Scientist: The target is a eukaryotic cytochrome b5 heme-binding domain-containing protein: MERRLGAVELSKYNGRDEAPIYISVKGVVYDCSAAAEFYGPGASYHVFAGKEVSRCLAKMLISDEEANAGWCNLTEEHREALDEWSAKYNEKYPVVGRFLPDDQFEERGAAMEP

The starting antibody Fv, numbered sequentially along each chain, is: VH: EVQLQESGPSLVKPSQTLSLTCSVTGDSVKYPYWSWIRKFPGNKLEYMGYILFDEERGYHPSLKSRISITRDTSKNQHYLQLSSVTTEDTATYYCANIYNGYWGEGTLVTVSA VL: DIVLTQSPATLSVTPGDSVSLSCRASQSIRRRLHWYQQKSHESPRLLIKYASTLESGIPSRFSGSGSGTDFTLSINSVETEDFGMYFCQQNLELLVTFGGGTKLEIK

In silico complex, binder last:
């Protein structure tokens, strides 16, 4: 049975208060709790915990500036990088479910630099 | 922005281990990919290997048995170790984030008896 | 392992000449090909990314073209500051490779 998690629900799974760590890549939500040394509270890459990070990974930046935003306007090169990152997450982490975009998801992405 | 600086010995004897440090200033946490490159006296560049933010590593096949790239995020540093060096390892060594175009100044390491 | 072959090894020109440098890949790397300049005692400097995109701050006399296996760096009206080494580099995979280089020197 596939869970569907919107941004608000996903944000609860950020490793705080012993919560699991979930990260969404290409709309697939992964349980990254085994990687708490990277994504847990106080860790260097905690900025990704509980977020949809496709745009961030596509651009090779560990930042939440473009989190939770649609990636349809990425360049071909950024999309290729995103596909490689997606394959890596799929190899490393169990799938929890799918990310459920809100009504503004694609608009936010379209307003960002490709 | 970030700045990178290599440090370590400039002279190493054959069969020893070459150890270099890359010190990064600035917001290094933003960048997921760090690498070492060397330039030989004949102006040939060799990509030695990389380390990702999640500690995945990849190494040039010719170096795989004697190279190690590691990091210490708390110090904003990453490291190169190259064991069993020979005179053929004499080169200028660079640390870099090649995806984002940041390079260190390079450090010349001479391997000589 | 993806091999990049650059030609010619050395190109001797007079300032004002227009030149083209070649890089050929052993397999398709799509547009994942980048060009660097390196002058004596300096670190490599990125000129062109993704085959044809000019890096910020690089003079417009530099341009790149190609895809797949055959790539070209062009310099329209070479200036004295352009002499040095030029390398192509591919990043189809995280473990990247460099070409052997082309030396651009004054005639």
């Amino acid at each position: 049975m596939e869970r569907r998690l919107g941004a608000v629900e996903l944000s609860k799974y950020n490793g705080r208060d012993e919560a699991p760590i979930y990260i969404s890549v290409k709309g697939v939500v992964y349980d990254c709790s085994a990687a708490a040394e990277f994504y847990g509270p106080g860790a260097s890459y905690h900025v990704f915990a509980g977020k949809e990070v496709s745009r961030c990974l596509a651009k090779m930046l560990i930042s939440d500036e473009e989190a939770n935003a649609g990636w349809c306007n990425l360049t071909e090169e950024h999309r290729e990088a995103l596909d490689e990152w997606s394959a890596k997450y799929n190899e490393k982490y169990p799938v929890v479910g799918r990310f459920l975009p809100d009504d503004q998801f694609e608009e936010r992405g379209a307003a960002m630099e490709p | 922005e970030v700045q990178l600086q290599e440090s370590g010995p400039s002279l190493v004897k054959p069969s020893q281990t070459l150890s270099l440090t890359c010190s990064v200033t600035g917001d290094s946490v933003k960048y997921p990919y760090w690498s070492w490159i060397r330039k030989f006296p004949g102006n040939k560049l060799e990509y030695m290997g990389y380390i990702l933010f999640d500690e995945e590593r990849g190494y040039h096949p010719s170096l795989k048995s004697r190279i190690s790239i590691t990091r210490d995020t708390s110090k904003n540093q990453h490291y190169l170790q190259l064991s069993s060096v020979t005179t053929e390892d004499t080169a200028t060594y660079y640390c870099a984030n090649i995806y984002n175009g940041y390079w260190g100044e390079g450090t010349l390491v001479t391997v000589s008896a | 392992d993806i091999v990049l072959t650059q030609s010619p090894a050395t190109l001797s020109v007079t300032p004002g000449d227009s030149v083209s440098l070649s890089c050929r890949a052993s397999q398709s790397i799509r547009r994942r090909l980048h060009w660097y300049q390196q002058k004596s005692h300096e670190s490599p400097r990125l000129l062109i990314k993704y085959a044809s995109t000019l890096e910020s701050g690089i003079p417009s006399r530099f341009s790149g073209s190609g895809s797949g296996t055959d790539f070209t760096l062009s310099i329209n009206s070479v200036e004295t500051e352009d002499f040095g080494m030029y390398f192509c580099q591919q990043n189809l995979e995280l473990l990247v490779t460099f070409g052997g280089g082309t030396k651009l020197e004054i005639k």

Colleague: All structures and binding outcomes here are computed, and none comes from an assay.

Scientist: True or false: mutating light Arg32 to Tyr, in CDR-L1, weakens predicted binding.

Colleague: True. Neither version settles into a reliable pose, so contacts can't explain why. The starting design remains the incumbent.

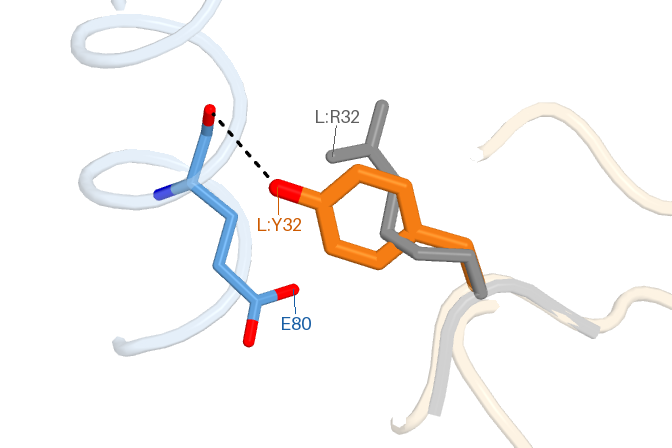
Light Arg32 to Tyr near target Glu80, with the old binder overlaid on the new pose (old side chain gray, new orange, target residues blue). The close-ups each come from a single predicted structure, whose polar contacts are dashed; a bond that most other predictions lack is treated as absent in the text.

Scientist: Could heavy Tyr99 to Leu, in CDR-H3, cost some grip?

Colleague: Yes, the predicted grip loosens. An aromatic ring and its hydroxyl are gone, but the pose is uncertain before and after.

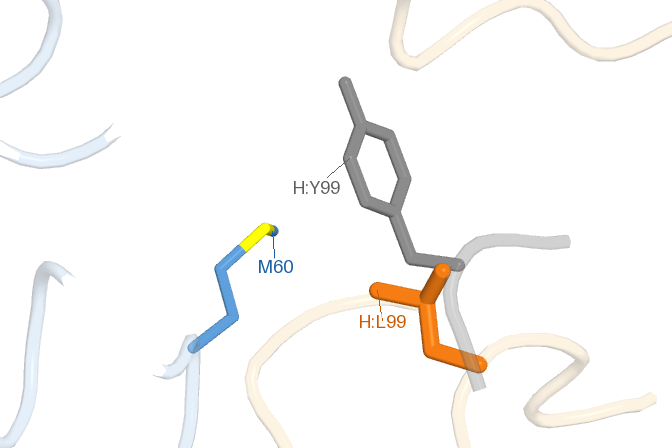
Heavy Tyr99 to Leu, with target Met60.

Scientist: What is the expected outcome of heavy Tyr99 to Ile?

Colleague: Likely impaired, again without a dependable pose. Neither aliphatic replacement matches tyrosine, which stays.

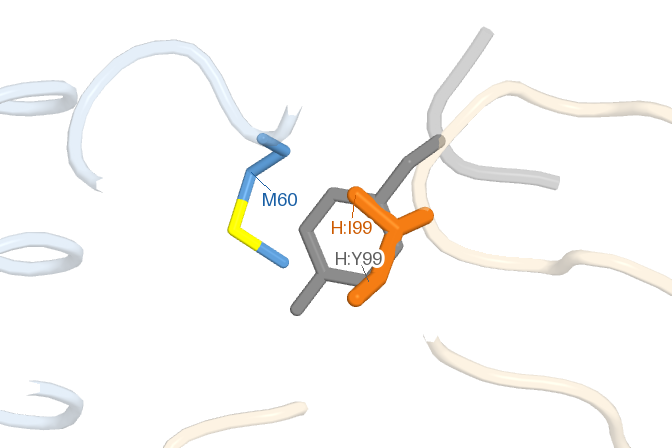
Heavy Tyr99 to Ile, with target Met60.

Scientist: Should light Tyr50 to Lys, in CDR-L2, go into affinity maturation?

Colleague: No, it seems to undermine predicted binding. It trades a ring for a flexible positive charge, though neither pose is clear enough to supply a reason.

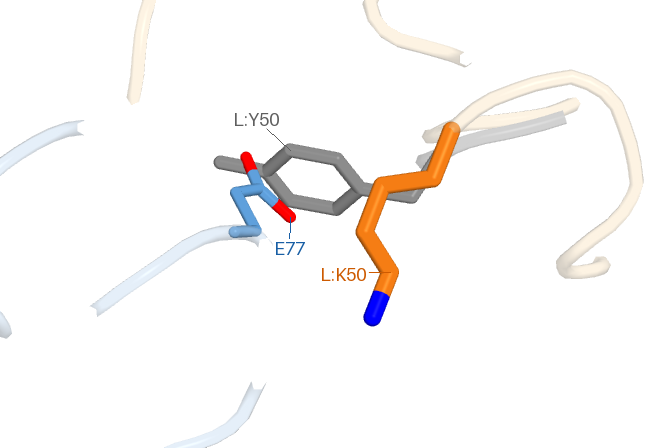
Light Tyr50 to Lys, with target Glu77.

Scientist: Sort light Glu93 to Phe, in CDR-L3: stronger, weaker or no change?

Colleague: Much stronger, as modelled. A well-defined pose emerges, with the ring against target Ala81, Glu84, Trp85 and Lys88 along a helix. Phenylalanine probably covers their nonpolar surfaces, where glutamate might be repelled by target Glu84. This candidate becomes the incumbent.

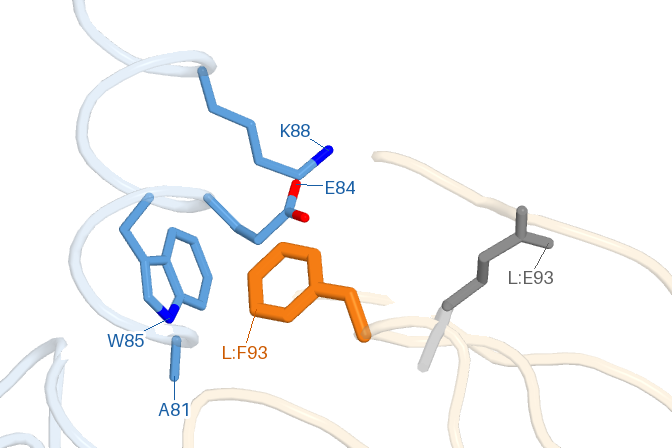
Light Glu93 to Phe, with target Ala81, Glu84, Trp85 and Lys88.

Scientist: Say we engineer heavy Glu56 to Val into CDR-H2. Gain, loss or no real change?

Colleague: A large predicted loss. The glutamate forms a salt bridge with target Lys88, which valine cannot do, and the pose becomes uncertain. That charge pair appears important.

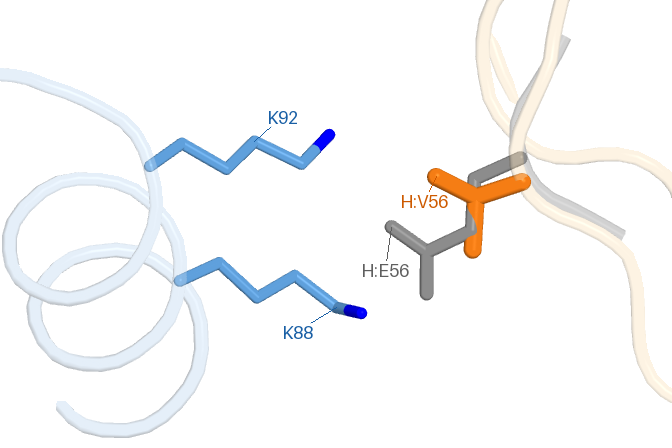
Heavy Glu56 to Val overlaid on the earlier pose, with target Lys88 and Lys92.

Scientist: True or false: heavy Val29 to Phe, in CDR-H1, binds less tightly than the incumbent.

Colleague: False, predicted binding is roughly equal. Valine only grazes target loop residues Ser44, Tyr45 and Ile62. Phenylalanine rests on Ser44, and heavy Pro32 gains contact with target Trp85, but these bring no clear benefit. Valine stays.

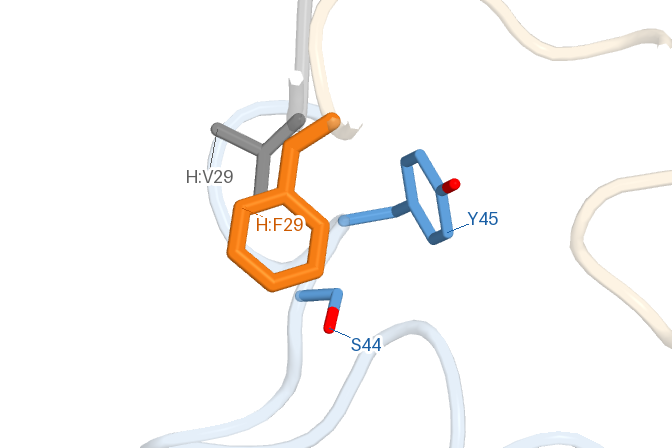
Heavy Val29 to Phe, with target Ser44 and Tyr45.

Scientist: Could heavy Lys30 to Asn, next door, cost some grip?

Colleague: Yes, the modelled grip loosens sharply. Lysine's backbone hydrogen-bonds to the backbone of target Ile62, whereas asparagine merely packs against that residue. Heavy Thr73 gains a hydrogen bond to target Ser44, but light Phe93 loses target Ala81. Since asparagine has the same backbone atoms, the mutation probably shifts how the loop sits.

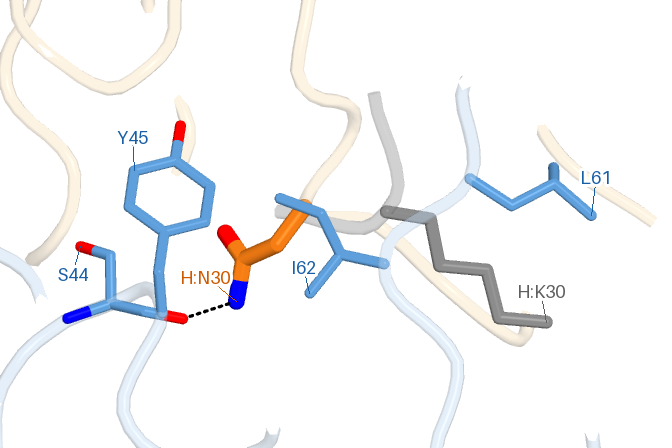
Heavy Lys30 to Asn, with target Ser44, Tyr45, Leu61 and Ile62.

Scientist: What do you expect from heavy Phe53 to Gly, in CDR-H2?

Colleague: Likely severely impaired. The ring nestles among target Tyr39, Tyr45, Ile62 and Trp85, and with glycine no reliable pose remains. The mutation presumably empties a hydrophobic cluster and may also loosen the loop.

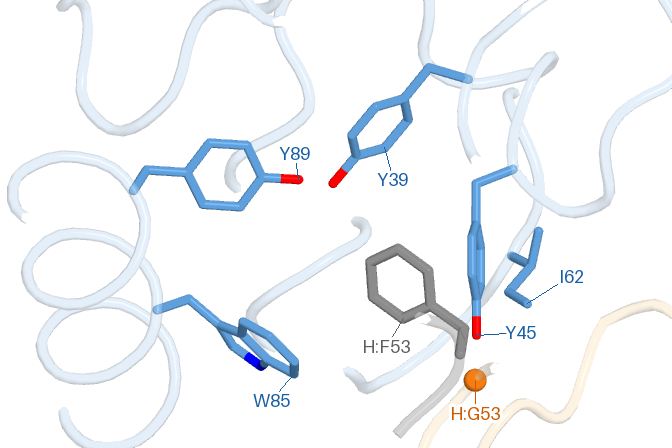
Heavy Phe53 to Gly, with target Tyr39, Tyr45, Ile62, Trp85 and Tyr89.

Scientist: Should heavy Val29 to Leu go into affinity maturation?

Colleague: Yes, it seems to boost predicted binding. Leucine packs against both target Ser44 and Tyr45, which valine only brushes. Phenylalanine settles on Ser44 alone, so reach and shape probably matter more than bulk. The new incumbent carries heavy Leu29 and light Phe93.

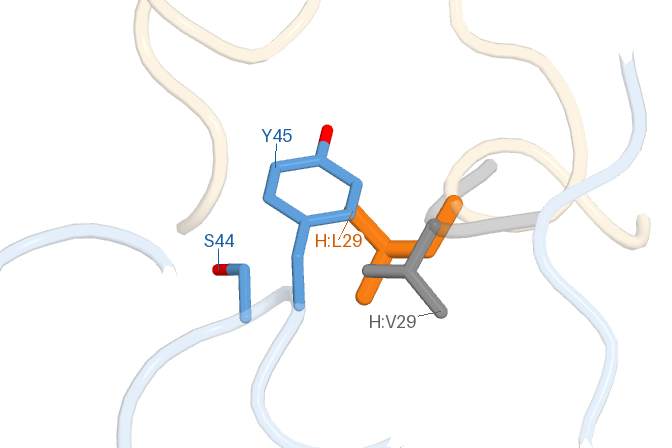
Heavy Val29 to Leu, with target Ser44 and Tyr45.

Scientist: Which bin for heavy Leu52 to Gly, in CDR-H2: stronger, weaker or unchanged?

Colleague: Far weaker, by prediction. Leucine lies against target Trp85, and glycine leaves the pose unresolved, plausibly because nothing replaces that nonpolar cover on the indole ring.

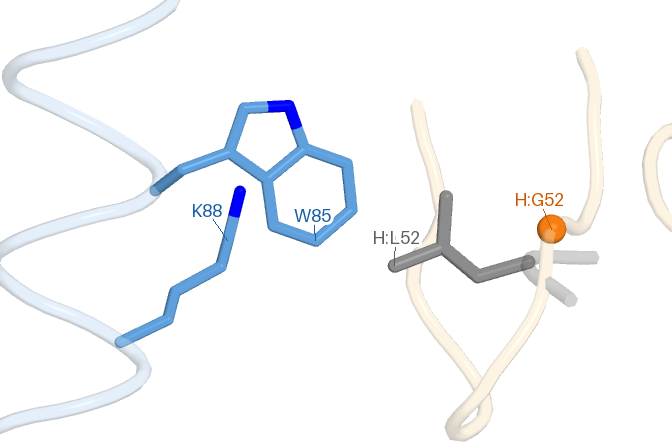
Heavy Leu52 to Gly, with target Trp85 and Lys88.

Scientist: Say we revert light Phe93 to Glu. Gain, loss or no real change?

Colleague: A large computed loss. The packing on target Ala81, Glu84, Trp85 and Lys88 disappears, and glutamate finds no lasting partner. Heavy Arg71 and Thr73 pick up target Tyr45 and Ser44, respectively, without making up the difference. The ring evidently still matters with heavy Leu29 present.

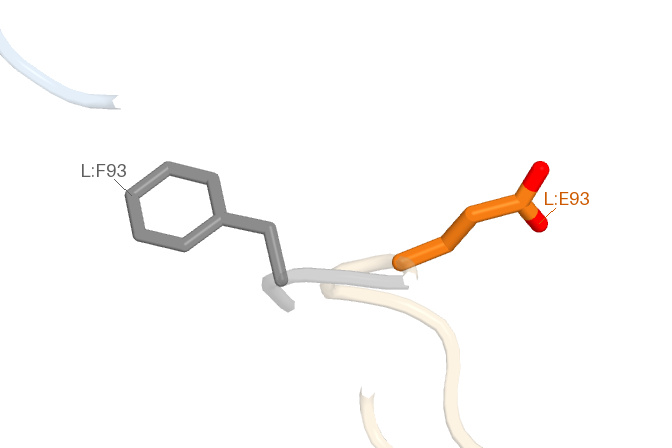
Light Phe93 to Glu, with the old binder overlaid on the new pose and no target residue near enough to draw.

Scientist: True or false: heavy Tyr31 to Ser, in CDR-H1, binds less tightly than the incumbent.

Colleague: True, much less tightly in the prediction. Tyrosine leans on target Leu61, and with serine the pose is no longer dependable. A small polar side chain probably cannot cover that exposed loop leucine.

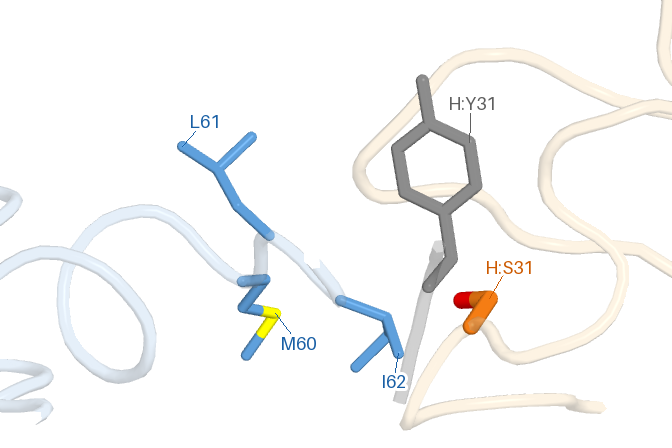
Heavy Tyr31 to Ser, with target Met60, Leu61 and Ile62.

Scientist: Could light Arg32 to Tyr cost grip in the present incumbent?

Colleague: Yes, the expected grip loosens greatly. Here arginine forms salt bridges with target Glu80 and Glu84, while the tyrosine candidate has no trustworthy pose. That acidic helix face seems to want a positive charge, consistent with this mutation's earlier result.

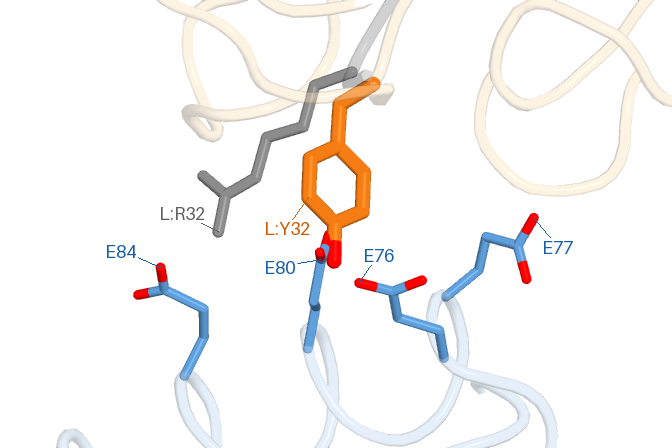
Light Arg32 to Tyr overlaid on the earlier pose, with target Glu76, Glu77, Glu80 and Glu84.

Scientist: What is the expected outcome of heavy Asn100 to His, in CDR-H3?

Colleague: Likely improved. Asparagine hardly reaches target Lys59 and Met60. Histidine hydrogen-bonds to the backbone of both and packs against target Met60 and Leu61. Its ring offers polar nitrogens and a flat face, which probably suits this mix of backbone and greasy side chains. It joins the incumbent.

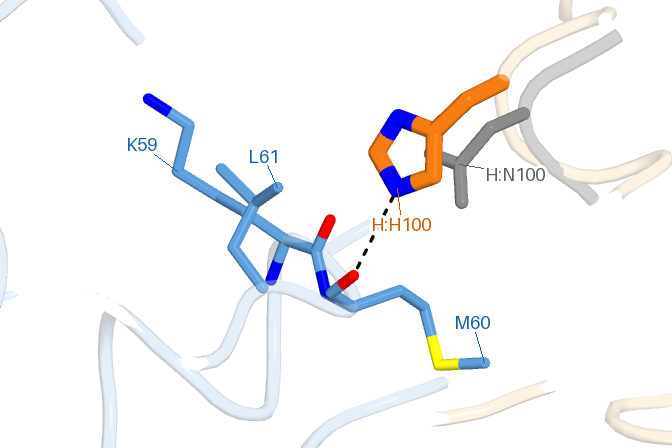
Heavy Asn100 to His, with target Lys59, Met60 and Leu61.

Scientist: Should heavy Leu52 to Asp go into affinity maturation?

Colleague: No, it seems to undermine predicted binding badly. Leucine's packing on target Trp85 gives way to an uncertain pose. Aspartate is short and costly to bury, so together with the glycine result, this suggests a need for nonpolar bulk.

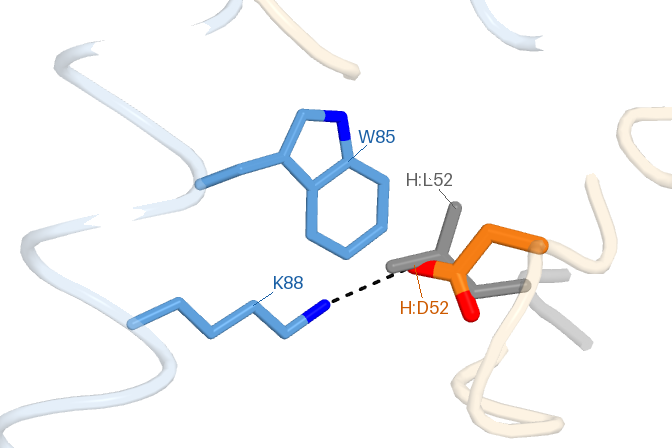
Heavy Leu52 to Asp, with target Trp85 and Lys88.

Scientist: Which design is best overall?

Colleague: The one combining light Glu93 to Phe, heavy Val29 to Leu and heavy Asn100 to His. It has a well-defined modelled interface and is predicted to bind far better than the start: VH: EVQLQESGPSLVKPSQTLSLTCSVTGDSLKYPYWSWIRKFPGNKLEYMGYILFDEERGYHPSLKSRISITRDTSKNQHYLQLSSVTTEDTATYYCANIYHGYWGEGTLVTVSA VL: DIVLTQSPATLSVTPGDSVSLSCRASQSIRRRLHWYQQKSHESPRLLIKYASTLESGIPSRFSGSGSGTDFTLSINSVETEDFGMYFCQQNLFLLVTFGGGTKLEIK

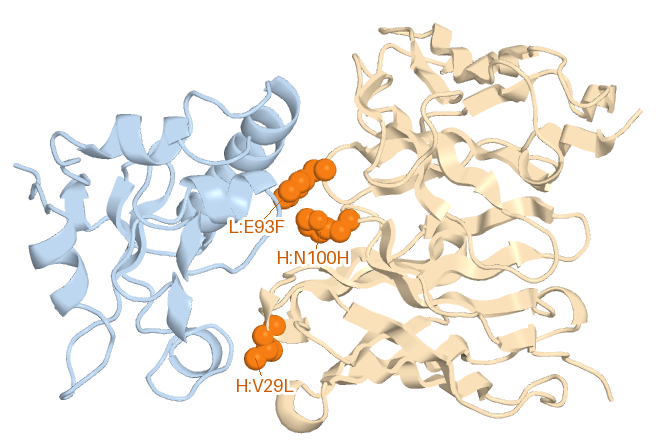
The final complex, with the target pale blue, the binder pale orange and the mutated side chains as orange spheres.

Scientist: What does this target want from a binder?

Colleague: The predictions favor hydrophobic cover around target Trp85, from light Phe93, heavy Leu52 and heavy Phe53. Along the target's loops, they favor heavy Leu29 on Ser44 and Tyr45, heavy Tyr31 on Leu61, and heavy His100 on Met60 and Leu61, with heavy Lys30 retained for its backbone bond to Ile62.

They also favor matched charges: light Arg32 facing target Glu80, and heavy Glu56 facing target Lys88. Light Arg30, light Arg31 and heavy Asp54 add salt bridges, though no candidate tests them. Keep heavy Tyr99 and light Tyr50, which in the final model rest on target Met60 and Glu77, respectively.

Avoid acids at light 93 or heavy 52, shrinking the large packing residues, and neutralizing the tested salt bridges. Extra bulk seems to help only where its shape fits.